Designing a nanobody against the helical face of YlbF

The chemical problem at this site is a largely helical surface on which leucine, methionine and aromatic side chains lie among glutamates, glutamines and arginines. A binder has to cover the greasy parts while accommodating their polar neighbours. The target is an Alicyclobacillus cell fate regulator, YlbF, of the YheA/YmcA/DUF963 family.

Target sequence: MNPYDHAHALARAMQAWEPYQRAKRAKEAIERDEPTKQMVLDFYRRQYQLEAKRLRGEEPTQEELETLRRLSEIVQLHQDARAYLEADLELQRLWMDIQRIVAEPLEDVRLWSLDDIMREMGRES

Starting nanobody: EVQLVESGGGLVQAGGSLRLSCAASGFIFRLRNTYWYRQAPGKEREWVAAINSWGITLYADSVKGRFTISRDNSKNTVYLQMNSLKPEDTAVYYCNVQRKIGGFLSIFYWGQGTQVTVSS

All structures and effects here are computed predictions assessed at the interface, not measurements. Numbering is sequential along each chain rather than by an antibody scheme. Each variant is built on, and compared with, the best design so far, called the template.

1. Following I28T/W54K, the target is predicted to be bound far more weakly. In the template, I28 of CDR1 lies against target R54, while W54 of CDR2 covers target F43, Y44, S72, V75 and L85 and makes a backbone hydrogen bond to Q76. The variant cannot be placed reliably. A charged lysine may suit that largely apolar patch poorly, but this pair alone cannot separate the substitutions.

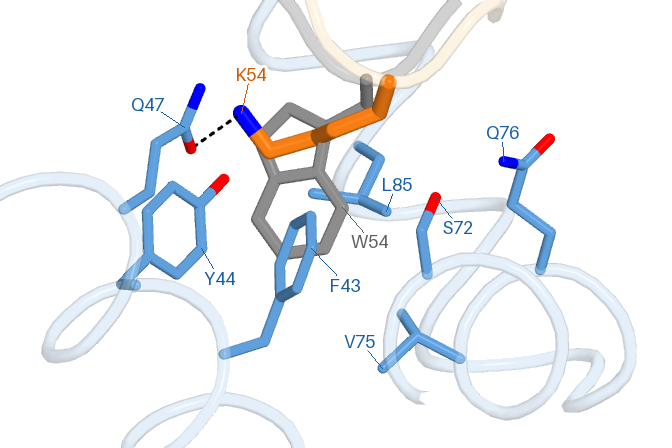
W54K is shown with the old side chain in gray, the new one in orange, and target residues including F43, Y44, V75 and L85 in blue. Only one of the repeated predictions is pictured each time, with dashes for its possible hydrogen bonds; the discussion ignores those that don't recur across predictions.

2. For Q98E, the binding prediction is essentially unchanged. Glutamate at this CDR3 position keeps the hydrogen bond to target Q92, whose amide can donate to either side chain, and also rests against it. Added CDR1 contacts with target L50 and R69 bring no evident gain.

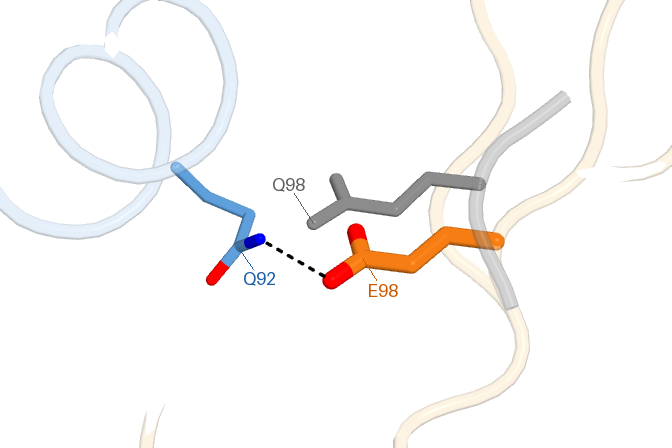
Q98E is shown beside target Q92.

3. W54P is expected to leave the binder better able to bind, and becomes the template. Proline gives up target Y44, V75 and L85, but keeps F43, S72 and the backbone hydrogen bond to Q76, against which it now also sits. Since the footprint shrinks, the benefit may come from a stiffer CDR2 turn or an easier fit.

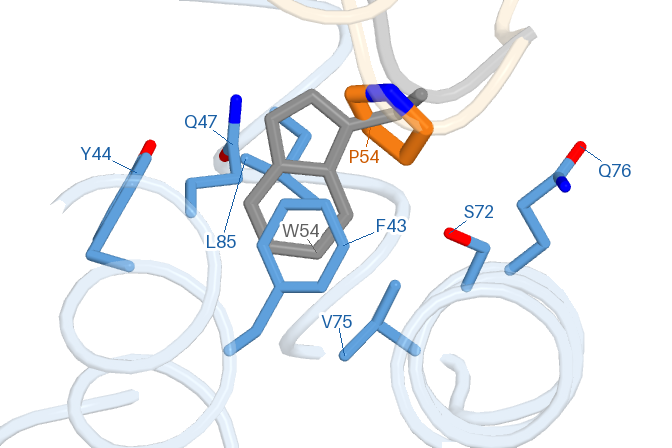
W54P is shown among target residues including F43, S72 and Q76.

4. According to the model, Y35V greatly diminishes binding. This tyrosine at the end of CDR1 spans target R93 and M96, whereas valine reaches only M96. Binder F104 also loses its packing against target W95. The ring probably supplies the reach and flat surface needed to meet both long side chains.

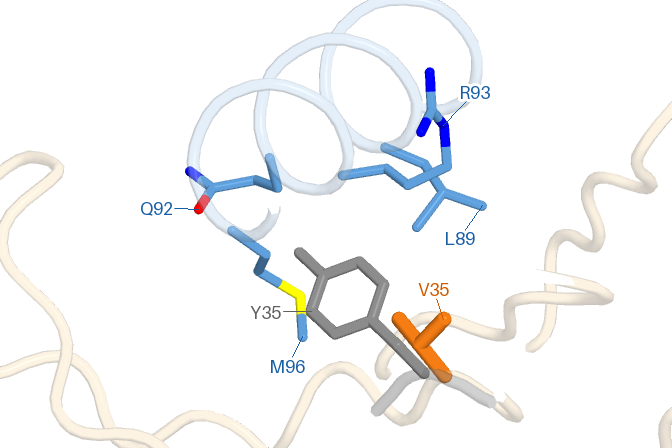
Y35V is shown with target L89, Q92, R93 and M96.

5. With I28T alone, predicted binding holds steady. Threonine trades isoleucine's nonpolar contact with target R54 for a hydrogen bond, and an arginine can accommodate either. This points to W54K as the likelier cause of the first variant's collapse, although the template has since changed.

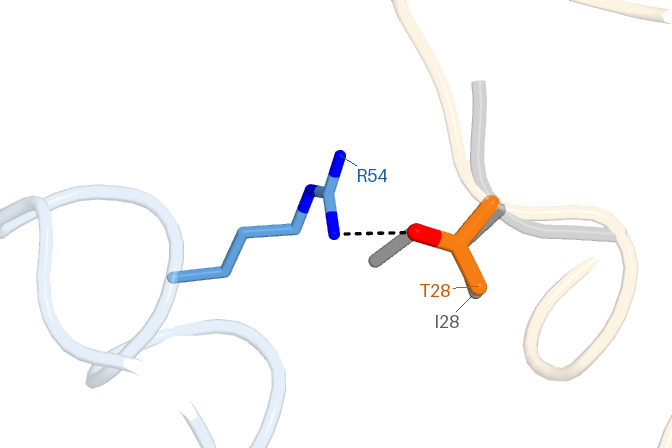
I28T is shown beside target R54.

6. After G103H, the target should be bound about as well as before, by prediction. This CDR3 glycine only grazes target Q92, and histidine finds no lasting partner. Neighbouring F104 loses contact with target L91 and Q92 at no apparent cost.

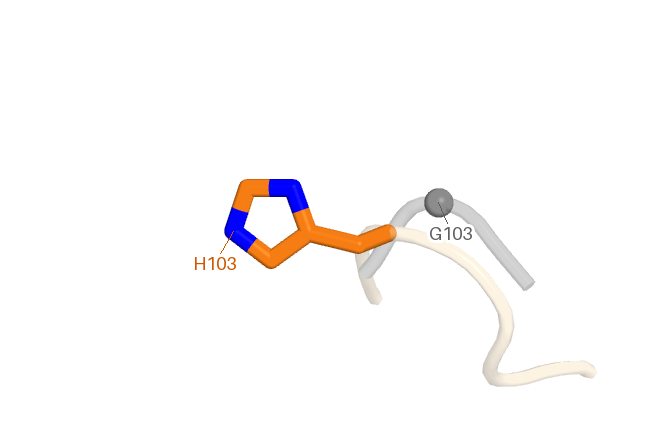
G103H is shown with no target residue near enough to draw.

7. For L58P, the computed verdict is weaker binding. Leucine, on the strand leaving CDR2, lies across target E86, L89 and E90, while proline retains only L89. Lost coverage is a plausible cause, and proline, lacking a backbone NH, may also disturb the strand.

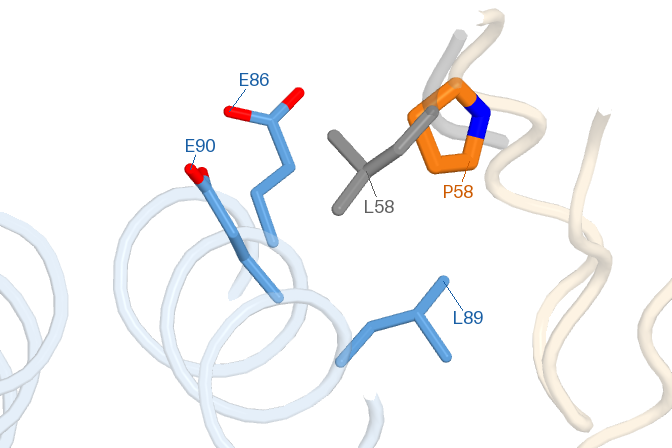
L58P is shown with target E86, L89 and E90.

8. S53G is predicted to leave the binder about as able to bind. In this template the CDR2 serine merely brushes target F43 and Q47, so losing those contacts with glycine seems to sacrifice little.

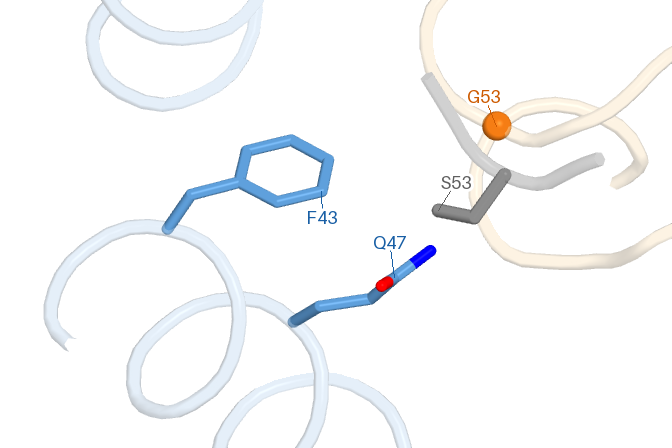
S53G is shown with target F43 and Q47.

9. The model suggests that Y35A diminishes binding. Alanine holds neither target R93 nor M96, and new contacts from binder R30 to target L65 and binder W110 to target M96 do not compensate. Both small replacements thus argue for tyrosine's reach, though the contacts do not clearly explain why valine fares worse than alanine.

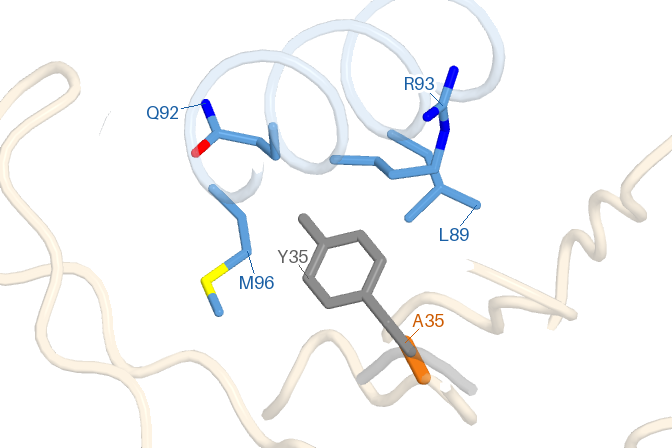
Y35A is shown with target L89, Q92, R93 and M96.

10. With L31I/F108N, predicted binding improves, and both substitutions enter the template. In CDR1, L31 only skims target Q47 and E51, whereas isoleucine settles against both and L50. In CDR3, asparagine keeps phenylalanine's contact with target M96. Binder R99 gains a salt bridge to target E51, while binder Q98 loses its hydrogen bond to target Q92. Closer CDR1 packing and the ion pair could both help, but neither substitution can be credited alone.

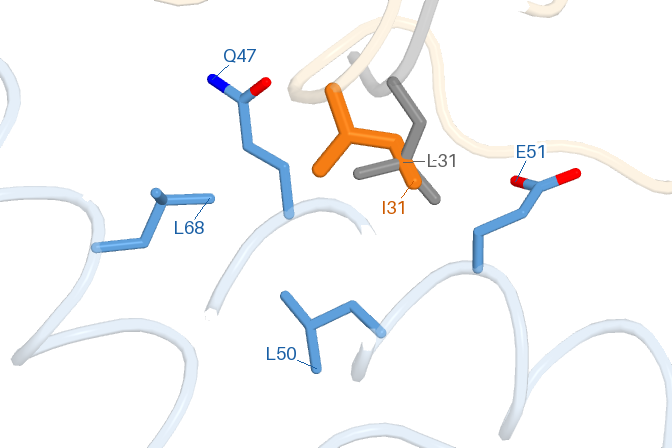
L31I is shown with target Q47, L50, E51 and L68.

11. Following S53D, the target is expected to be bound equally well. Serine now hydrogen-bonds to target Q47. Aspartate keeps that bond, adds one to S72 and lies against F43, while CDR1 picks up target L50 and R69. The cost of stripping water from a carboxylate may cancel these gains.

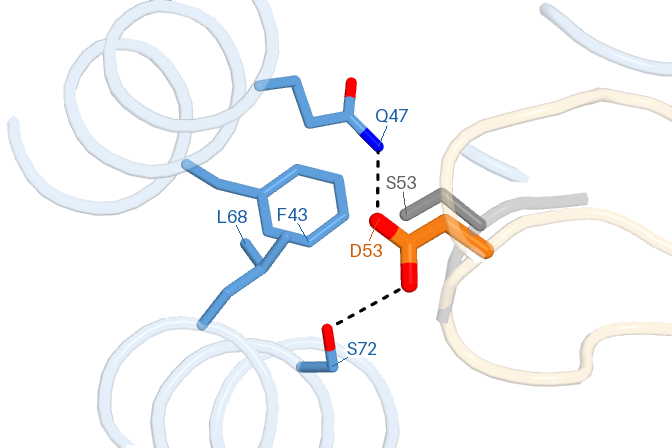
S53D is shown with target F43, Q47, L68 and S72.

12. For R99Y/I101V, the prediction is again little change. Tyrosine gives up this CDR3 arginine's salt bridge to target E51 and sits only loosely near E51, R54 and L55. Neither residue at binder position 101 engages the target consistently. The salt bridge appears dispensable here, though the substitutions could mask one another.

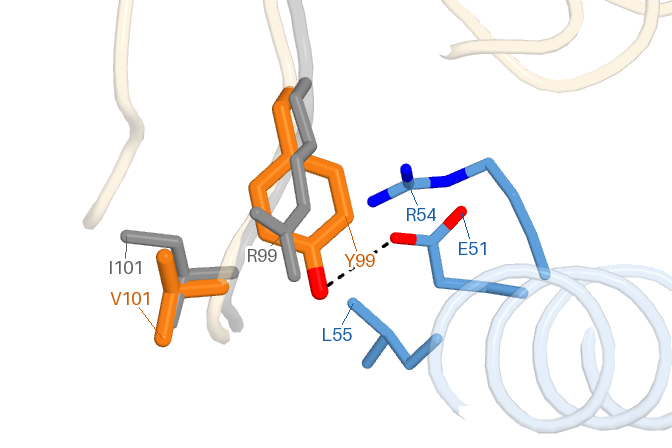
R99Y/I101V is shown with target E51, R54 and L55.

13. R30L is expected to make the binder better able to bind, and is carried forward. The CDR1 arginine lies against target L65 and L68, and leucine touches them and Q47 only lightly. However, binder I31 gains a backbone hydrogen bond to target Q47, and binder I56 meets target Q76. Removing a charge from beside two leucines may let the loops seat better.

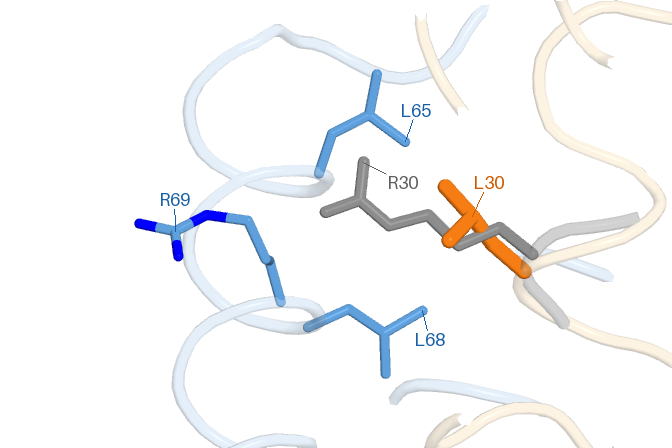
R30L is shown with target L65, L68 and R69.

14. In the model, F29S diminishes binding. This CDR1 phenylalanine has no lasting target contact, and serine only brushes target E51 and R54. The loop's contacts shift, however: binder F27 leaves target L50, R54 and P60 for L55, while binder I31 picks up target L68 and binder R32 meets target E51. F29 probably supports the loop from within.

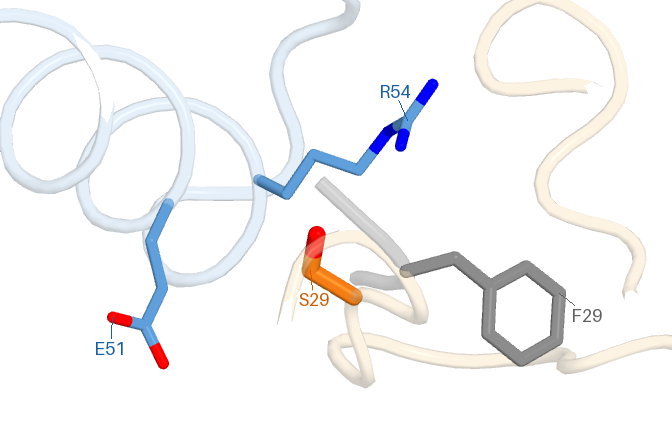
F29S is shown near target E51 and R54, with the old binder laid onto the new pose.

15. With I101V alone, computed binding stays about the same. Neither side chain at this CDR3 position holds a target contact, so removing a methyl group seems to matter little.

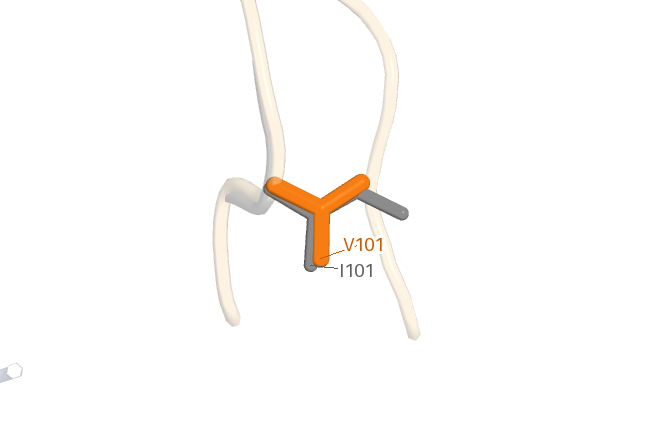
I101V is shown with no target residue near enough to draw.

16. Following R99Y alone, the target is predicted to be bound less well. Arginine now lies along target E51 and L55, without the salt bridge, and tyrosine keeps only E51. The same substitution was tolerated alongside I101V, when arginine had no L55 contact to lose, so its cost may depend on the template.

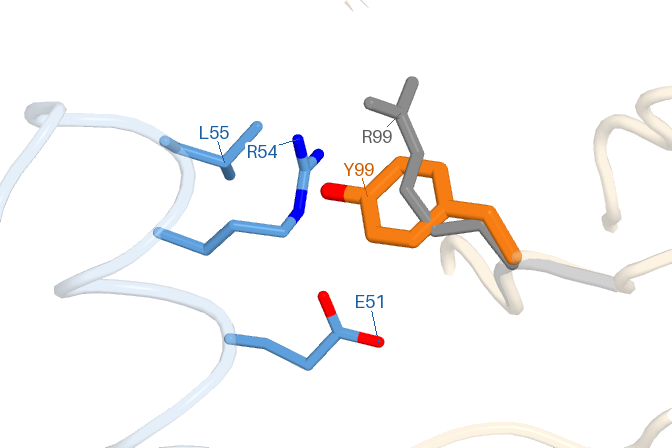
R99Y is shown with target E51, R54 and L55.

17. For P54H/F104H, the computed verdict is far weaker binding. In the template, P54 meets target F43, S72 and Q76, while F104 of CDR3 nestles against target L91, Q92 and W95, with a backbone hydrogen bond to W95. The variant has no dependable placement. More polar rings may suit both patches poorly, but their separate effects are unknown.

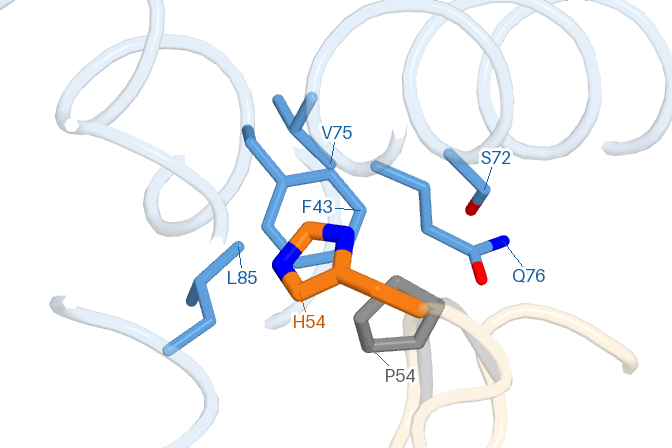
P54H is shown near target F43, S72, V75, Q76 and L85, with the variant laid onto the earlier design's pose.

The best design overall is variant 13, carrying R30L/L31I/W54P/F108N. It is predicted to bind far better than the starting nanobody, with a confidently modelled interface.

Final sequence: EVQLVESGGGLVQAGGSLRLSCAASGFIFLIRNTYWYRQAPGKEREWVAAINSPGITLYADSVKGRFTISRDNSKNTVYLQMNSLKPEDTAVYYCNVQRKIGGFLSINYWGQGTQVTVSS

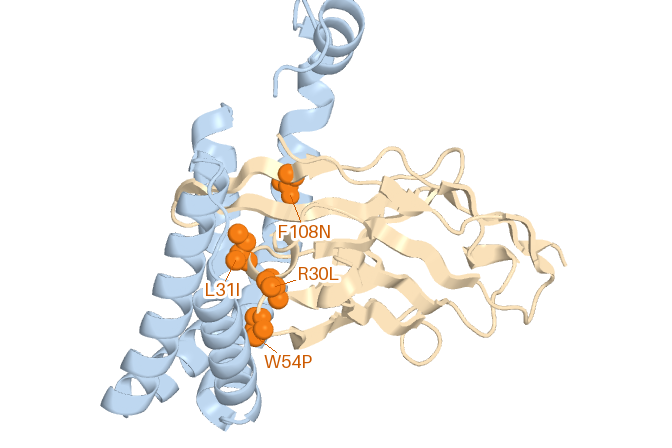
The final complex is shown with the target in pale blue, the binder in pale orange, and side chains that differ from the start as orange spheres.

For this target, the predictions favor broad coverage of the helix running from L85 to M96. That means tyrosine at binder position 35 across target R93 and M96, and leucine at 58 across target E86, L89 and E90. Binder F104 against target L91, Q92 and W95 looks worth keeping, although it was never changed alone. At binder position 54, compact proline is preferred to tryptophan beside target F43 and S72, with the backbone bond to Q76 preserved.

In CDR1, the predictions favor leucine over arginine at 30, and phenylalanine at 29, apparently to hold binder F27 against target L50, R54 and P60. Isoleucine at 31 and asparagine at 108 are supported only as a pair, and arginine is the safer choice at 99, beside target E51 and L55. Binder positions 28, 53, 98, 101 and 103 tolerate the substitutions tried, and added hydrogen bonds there bring no predicted gain. The changes to avoid are small side chains at 35 or 29, proline at 58 and, on the weaker evidence of paired substitutions, lysine or histidine at 54 and histidine at 104.